# Design review: a minibinder for dCTP deaminase

The target was dCTP deaminase from a Bdellovibrionales bacterium.

Target sequence: MILSGKAILDGVKNKKIVIDPFYPDRLGPNSYNLTLHDELAVYEQEMLDMKEPLSLRRFKIPAEGFVLEPNKLYLGRTAEYTETRGYVPMLEGRSSVGRLGLSVHITAGFGDVGFRGYWTLEIFALQPIRVYAGVEICQVFYHEIAGDYTEYNSKKYQDNRDLQPSLIHQDFLKPVPTPL

Starting binder sequence: DYDFVTAAELDAMSAEEFLAALYEYKDKYGGPDAKFSFSYTERGLTIRIYAKDYILIIYEEDGELKPEEIELPQ

Predicted structure:
Amino acid sequence: MILSGKAILDGVKNKKIVIDPFYPDRLGPNSYNLTLHDELAVYEQEMLDMKEPLSLRRFKIPAEGFVLEPNKLYLGRTAEYTETRGYVPMLEGRSSVGRLGLSVHITAGFGDVGFRGYWTLEIFALQPIRVYAGVEICQVFYHEIAGDYTEYNSKKYQDNRDLQPSLIHQDFLKPVPTPL
Amino acid sequence: DYDFVTAAELDAMSAEEFLAALYEYKDKYGGPDAKFSFSYTERGLTIRIYAKDYILIIYEEDGELKPEEIELPQ
């Protein structure tokens, strides 16, 4: 089941859901609109090798906006800090944003129960698009979870306050099982 | 002058009553076109009302709600 907007507000009031700051006019019938923080990042590497540590070049979105180049990945983040207890948080683009050909994630915006932090956005445009800090670029919605669960407590991305590059290279530091 | 209920009274409200109370403060102290936000911190509830020429911050202190106005540059 997906929480209604009223259920999201109930969750915020009883602190099972944190959306900070909370603006009531961003609350929809079954979601909450999150805004784009004023910092973007691009990878410094021309070729992204999954086995190598990667680095980011960060920059501010100017007051006049920033034109996203097509076929280029930008990392951004939400301006709002979120926490969720007892619900699975999900991030999606908004219809108005998607109609520009602007994606806010490459894969599903599926969060873990117990995640705390700012959402990293994987921004991709199909053609040149000017974006602005503070735009309501995506929305969060919440599922109930069935059965017992373990809260998310990974130190990898927990309590993240800054843009972080992919850490996939760490998966290659473990021995690979020998195939039979 | 500001007239707020106590922090305990706000905490006891339903979510719907709580939001209605905050809209009342927004209209009364910020005006009909003001926006507002709220946050829960370790120190308690903080409400920000964005008026034309100032931001009114309503924060918890010793169980009471206290105002602080921040004048905006023109």

All structures and effects on binding described here were predicted by computation, and none was measured in an experiment.

## Design 1: leucine in place of Phe4

Binder Phe4, in a loop near the N-terminus, had no lasting contact with the target. Leucine in its place was favored by the calculation, and this became the working design.

Leu4 stayed off the target too, but binder Ala15 and Tyr40 now lay against target Lys13, and binder Thr41 formed a backbone hydrogen bond with target Lys15. The smaller side chain may have let the binder settle differently, an indirect effect at most.

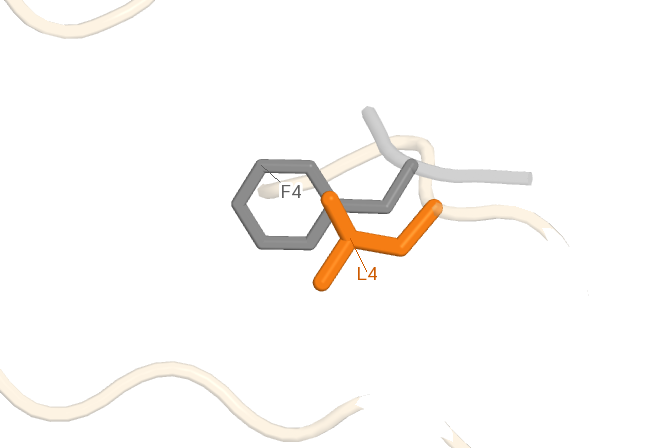
Leucine in place of binder Phe4, with the old side chain gray and the new one orange; target residues, blue in the close-ups, are too distant to appear here. In every panel, a dashed line is a polar contact in that particular model; the description keeps to bonds found in a majority of the models.

## Design 2: arginine in place of Phe18

Arginine replaced Phe18, whose ring rested against target Lys13 from the binder's second helix. Predicted binding was weaker than for the working design.

Arg18 still reached that lysine, but binder Leu10 and Tyr40 lost their contacts with it, and binder Ser39 lost its hydrogen bond to target Asp20. A new salt bridge from binder Glu16 to target Lys6 did not compensate. A ring can cover the hydrocarbon stem of a lysine, whereas arginine probably brought an unwelcome positive charge close to it.

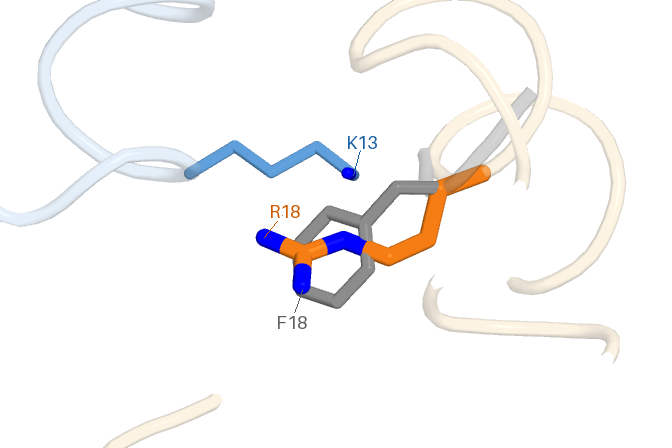
Arginine in place of binder Phe18, beside target Lys13.

## Design 3: threonine, asparagine and lysine in place of Ser14, Asp27 and Glu69

Binder Ser14, in the loop between the helices, only grazed target Lys13. Asp27 in the second helix and Glu69 in the fourth strand had no persistent target contacts. Together, the mutations were predicted to weaken binding.

The new residues were no more engaged than the old. Binder Glu16 again paired with target Lys6, while the contacts of binder Tyr40 with target Lys13 and binder Thr41 with target Lys15 disappeared. Making the binder less negative may have been unhelpful near these lysines, but no single mutation could be blamed.

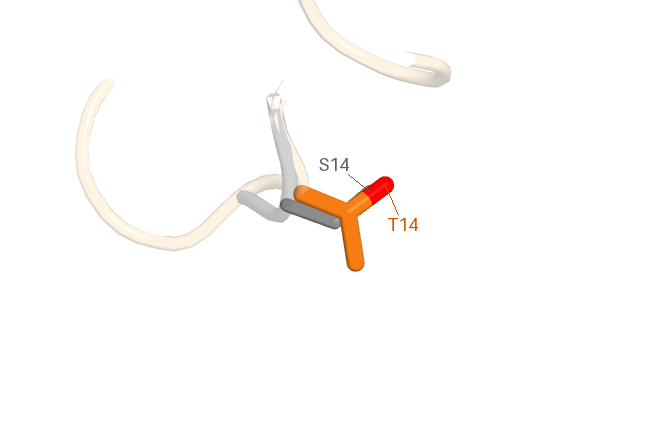
Threonine in place of binder Ser14, with no target residue near enough to draw.

## Design 4: leucine in place of Ala21

Ala21 sat in the binder's second helix, out of contact with the target. With leucine there, predicted binding was essentially unchanged, and the mutation was not kept. Leu21 did not engage the target either, so its extra hydrophobic surface presumably had nothing to offer the interface.

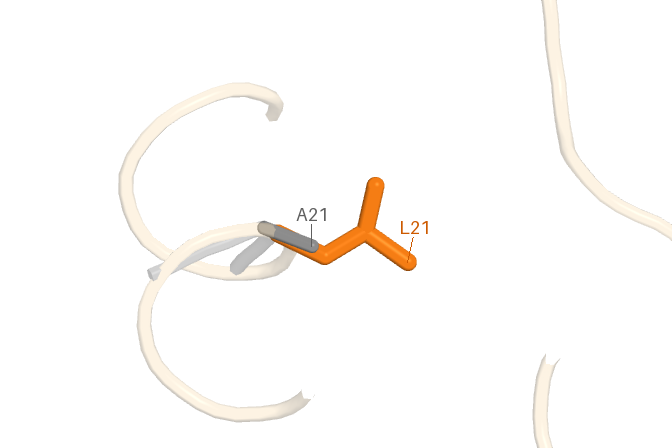
Leucine in place of binder Ala21, with no target residue in range.

## Design 5: glutamate in place of Asp33

This mutation lengthened an acidic binder loop residue that had no regular partner on the target. The calculation had no real preference, so Asp33 stayed.

Glu33 kept the charge and found no partner. The backbone hydrogen bond between binder Thr41 and target Lys15 dropped out, suggesting that this bond alone was not decisive.

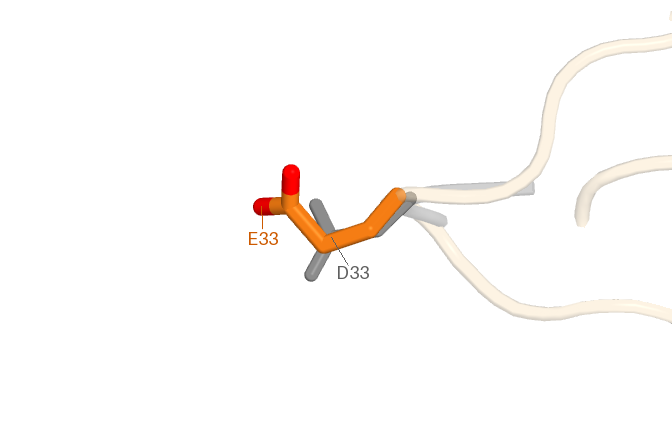
Glutamate in place of binder Asp33, too far from the target for any of its residues to be shown.

## Design 6: phenylalanine, isoleucine and threonine in place of Met13, Phe18 and Ser37

Binder loop residue Met13 made a backbone hydrogen bond to target Lys13, and Phe18 leaned on the same lysine. Ser37, in the binder's first strand, touched target Tyr23. The combination was strongly disfavored by the calculation.

No reliable complex emerged, leaving no new contacts to inspect. Reshaping two residues around target Lys13 could have disturbed its seat, although the branched threonine could also have contributed.

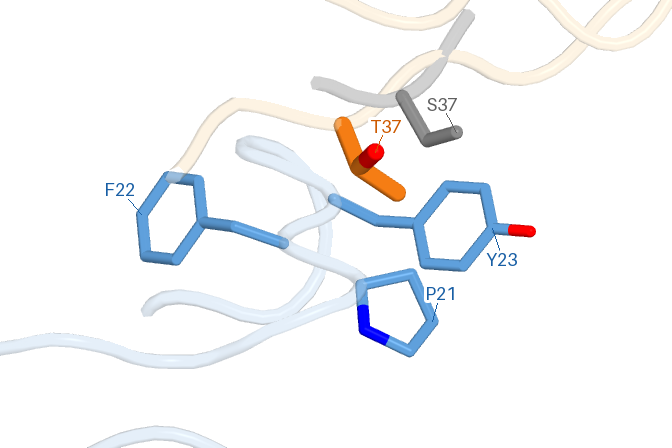
Threonine in place of binder Ser37, near target Pro21, Phe22 and Tyr23.

## Design 7: threonine in place of Asp11

Asp11, in the binder's first helix, formed a backbone hydrogen bond with target Lys13. Threonine left predicted binding about where it had been and was not carried forward.

Thr11 preserved the bond. Because a main-chain interaction can survive a change of side chain, the aspartate's charge was probably dispensable here.

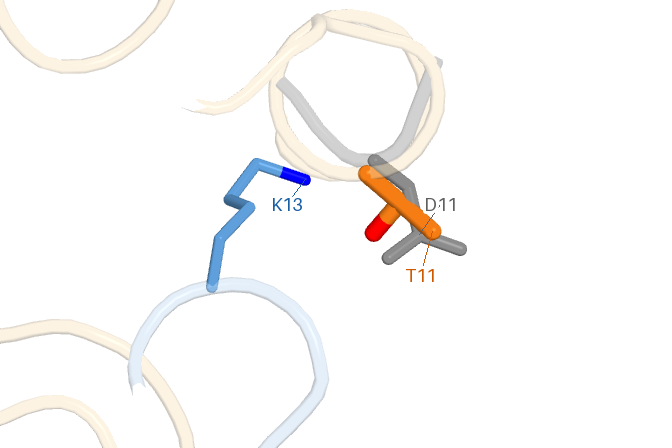
Threonine in place of binder Asp11, beside target Lys13.

## Design 8: aspartate in place of Phe38

Phe38, in the binder's first strand, nestled against target Val12 and Phe22 and shared a backbone-to-backbone hydrogen bond with the latter. Aspartate in its place was predicted to weaken binding greatly.

The binder could no longer be placed with confidence. Aspartate likely left the hydrophobic patch uncovered while putting a charge where shedding water would be costly.

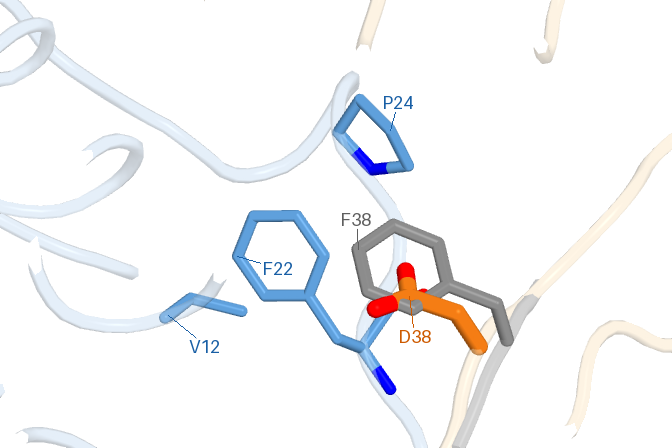
Aspartate in place of binder Phe38, with target Val12, Phe22 and Pro24.

## Design 9: lysine, arginine and valine in place of Glu16, Tyr23 and Phe38

In the binder's second helix, Glu16 brushed target Lys6 and Tyr23 lay against target Pro24. Phe38 covered target Val12 and Phe22. With all three replaced, predicted binding was far weaker.

The modelled arrangement was too uncertain to interpret. Valine may have been too short to stand in for the ring, but the design also removed an aromatic partner of target Pro24 and put a positive charge near target Lys6, so the causes could not be separated.

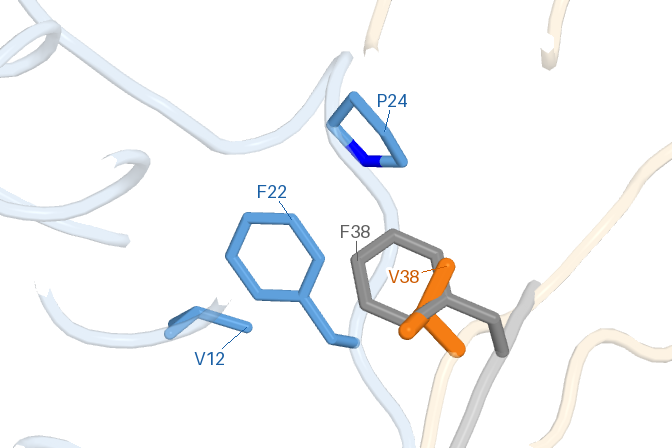
Valine in place of binder Phe38, facing target Val12, Phe22 and Pro24.

## Design 10: isoleucine in place of Ala15

Ala15, in the binder's second helix, fitted against Leu9, Asp10 and Lys13 of a target helix. The calculation disfavored isoleucine here.

Ile15 still touched target Leu9 and Lys13, but not Asp10. Binder Leu19 also lost target Pro24, and binder Thr41 lost its bond to target Lys15. The branched side chain probably wedged the helices apart where a methyl group had allowed a close approach.

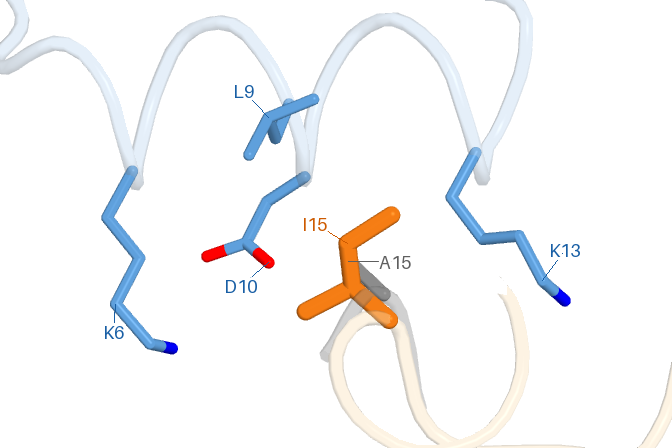
Isoleucine in place of binder Ala15, among target Lys6, Leu9, Asp10 and Lys13.

## Design 11: arginine in place of Phe38

Arginine was substituted for the binder ring that contacted target Val12 and Phe22. Predicted binding became much weaker, and no trustworthy complex was obtained.

Both charges had now been tried alone at this position with similar results. The likeliest reading was that the patch needed nonpolar cover, which even arginine's long side chain could not supply.

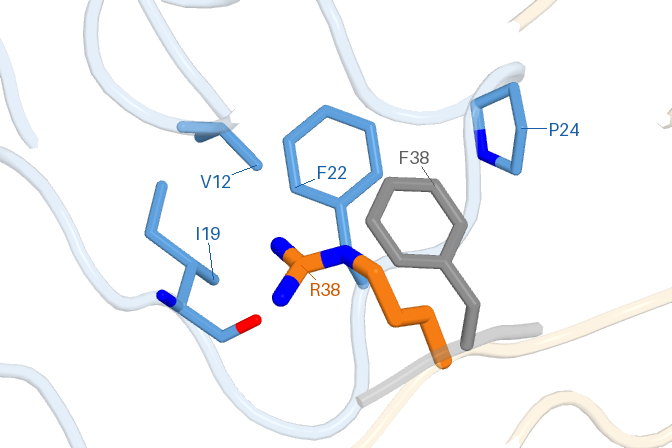
Arginine in place of binder Phe38, overlaid on the earlier design's pose with target Val12, Ile19, Phe22 and Pro24.

## Design 12: histidine in place of Ser37

Ser37 met target Tyr23 from the binder's first strand. Histidine made no appreciable difference to predicted binding, so the working design kept serine.

His37 touched target Pro21 as well as Tyr23, while the salt bridge between binder Lys35 and target Asp25 was lost. The position evidently had room for a ring, and the gain and loss may have offset each other.

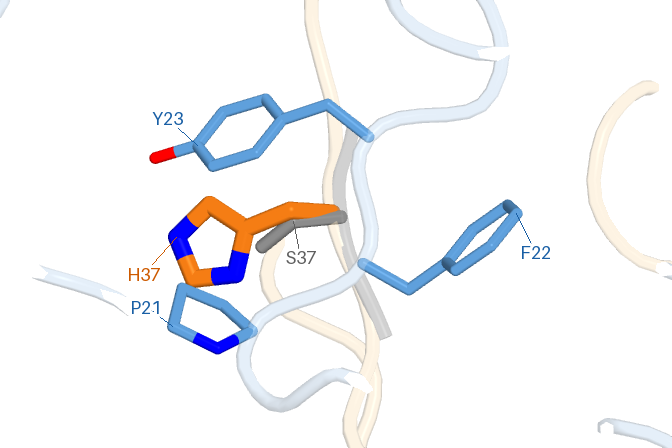
Histidine in place of binder Ser37, near target Pro21, Phe22 and Tyr23.

## Design 13: tyrosine, valine and aspartate in place of Phe36, Phe38 and Tyr40

These aromatic residues lined one face of the binder's first strand. Phe36 contacted target Pro24, Phe38 met target Val12 and Phe22, and Tyr40 lay along target Lys13 and Lys15. The mutations were heavily disfavored by the calculation.

No dependable binding mode remained. Removing two rings probably stripped away much of the strand's packing surface, though the individual effects, including that of the hydroxyl added at position 36, were unresolved.

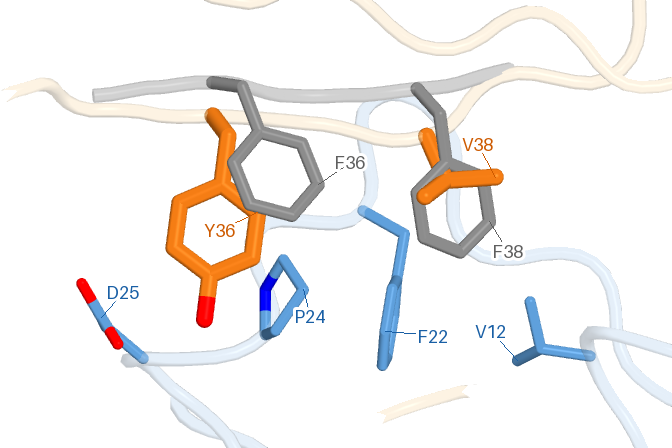
Valine in place of binder Phe38 and tyrosine in place of Phe36, with target Val12, Phe22, Pro24 and Asp25.

## Design 14: glutamine, leucine and phenylalanine in place of Glu42, Ile47 and Tyr54

Binder Glu42, in the loop after the first strand, had only a marginal contact with target Lys15. Ile47 and Tyr54, in the second and third strands, had no sustained target contact. The set was predicted to strengthen binding and joined Leu4 in the working design.

Gln42 remained marginal, and Leu47 and Phe54 stayed off the target. Binder Ser39 went from hydrogen bonding with target Asp20 to simply resting against it. These contacts did not explain the gain. Better packing within the binder was possible, but no mutation was tested alone.

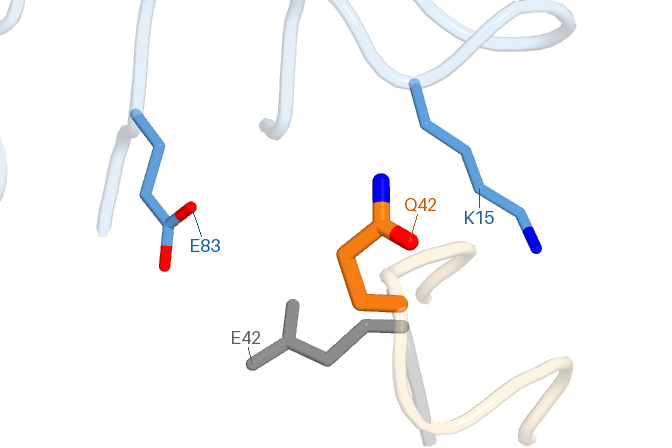
Glutamine in place of binder Glu42, with target Lys15 and Glu83.

## Design 15: glutamate, histidine and glutamine in place of Ala12, Phe38 and Ser39

Ala12, in the binder's first helix, skimmed target Lys13. On the first strand, Phe38 covered target Val12 and Phe22, and Ser39 adjoined target Asp20. Relative to the new working design, predicted binding weakened sharply.

The calculation could not settle on a convincing complex. Histidine retained a ring, but a smaller, more polar one that may have suited the hydrophobic patch poorly. The other two mutations could also have mattered.

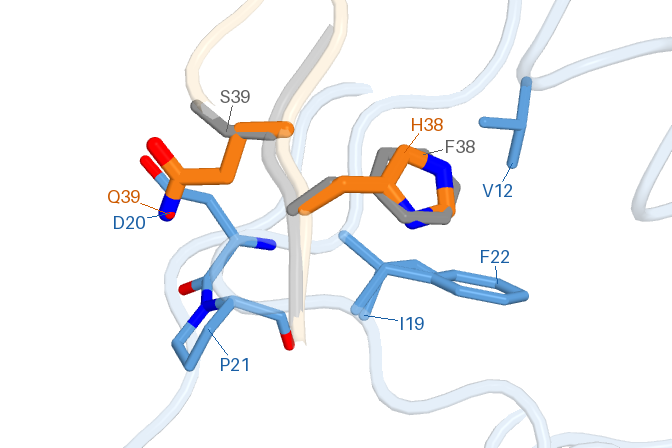
Histidine in place of binder Phe38 and glutamine in place of Ser39, overlaid on the earlier design's pose with target Val12, Ile19, Asp20, Pro21 and Phe22.

## Design 16: aspartate, arginine and serine in place of Phe18, Ser39 and Thr41

Binder Phe18 and Ser39 contacted target Lys13 and Asp20, respectively. Thr41, just past the first strand, touched target Val18 and made a backbone hydrogen bond to target Lys15. This design was predicted to bind far more weakly.

Its placement on the target was unreliable. Although aspartate near lysine and arginine near aspartate looked complementary, any attraction was apparently outweighed, perhaps by the loss of the Phe18 ring and Thr41 methyl group or by crowding at position 39.

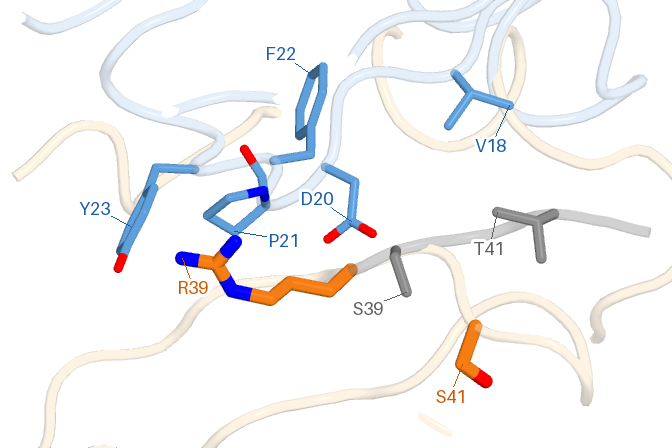
Arginine in place of binder Ser39 and serine in place of Thr41, overlaid on the earlier design's pose with target Val18, Asp20, Pro21, Phe22 and Tyr23.

## The final design and what the predictions favored

Design 14 was the best overall, carrying leucine in place of Phe4, glutamine in place of Glu42, leucine in place of Ile47 and phenylalanine in place of Tyr54. Its predicted binding was much stronger than the starting binder's, and its interface was modelled with confidence.

Final binder sequence: DYDLVTAAELDAMSAEEFLAALYEYKDKYGGPDAKFSFSYTQRGLTLRIYAKDFILIIYEEDGELKPEEIELPQ

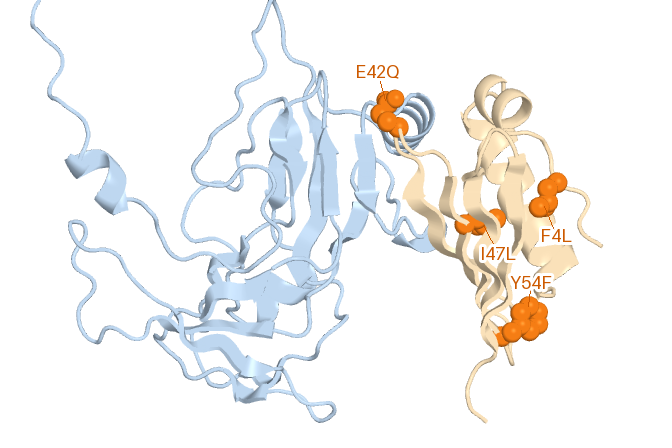
The whole final complex, with the target pale blue, the binder pale orange and the side chains that differ from the start as orange spheres.

The predictions favored a binder strand that bonded to the backbone of target Phe22 and presented phenylalanine at position 38 to target Val12 and Phe22. Every design lacking that phenylalanine had far weaker predicted binding, although only the charged replacements were tested alone. Around it, binder Phe36, Leu19 and Tyr23 covered target Pro24, binder Tyr50 hydrogen bonded to target Tyr23, and binder Thr41 met target Val18 and Lys15. Their individual importance was not isolated.

Target Lys13 was the other focus, held by backbone hydrogen bonds from binder Leu10, Asp11 and Met13 and flanked by binder Phe18 and Tyr40. Here the calculation preferred an aromatic ring to arginine at binder position 18, and small alanine to isoleucine at position 15. Binder positions 11 and 37 were more forgiving, accepting threonine and histidine, respectively.

Overall, the predictions favored keeping these aromatic contacts and the close helix fit, while avoiding charge at binder positions 18 and 38 and bulk at position 15. The predicted gains came from conservative mutations at or beyond the edge of the interface.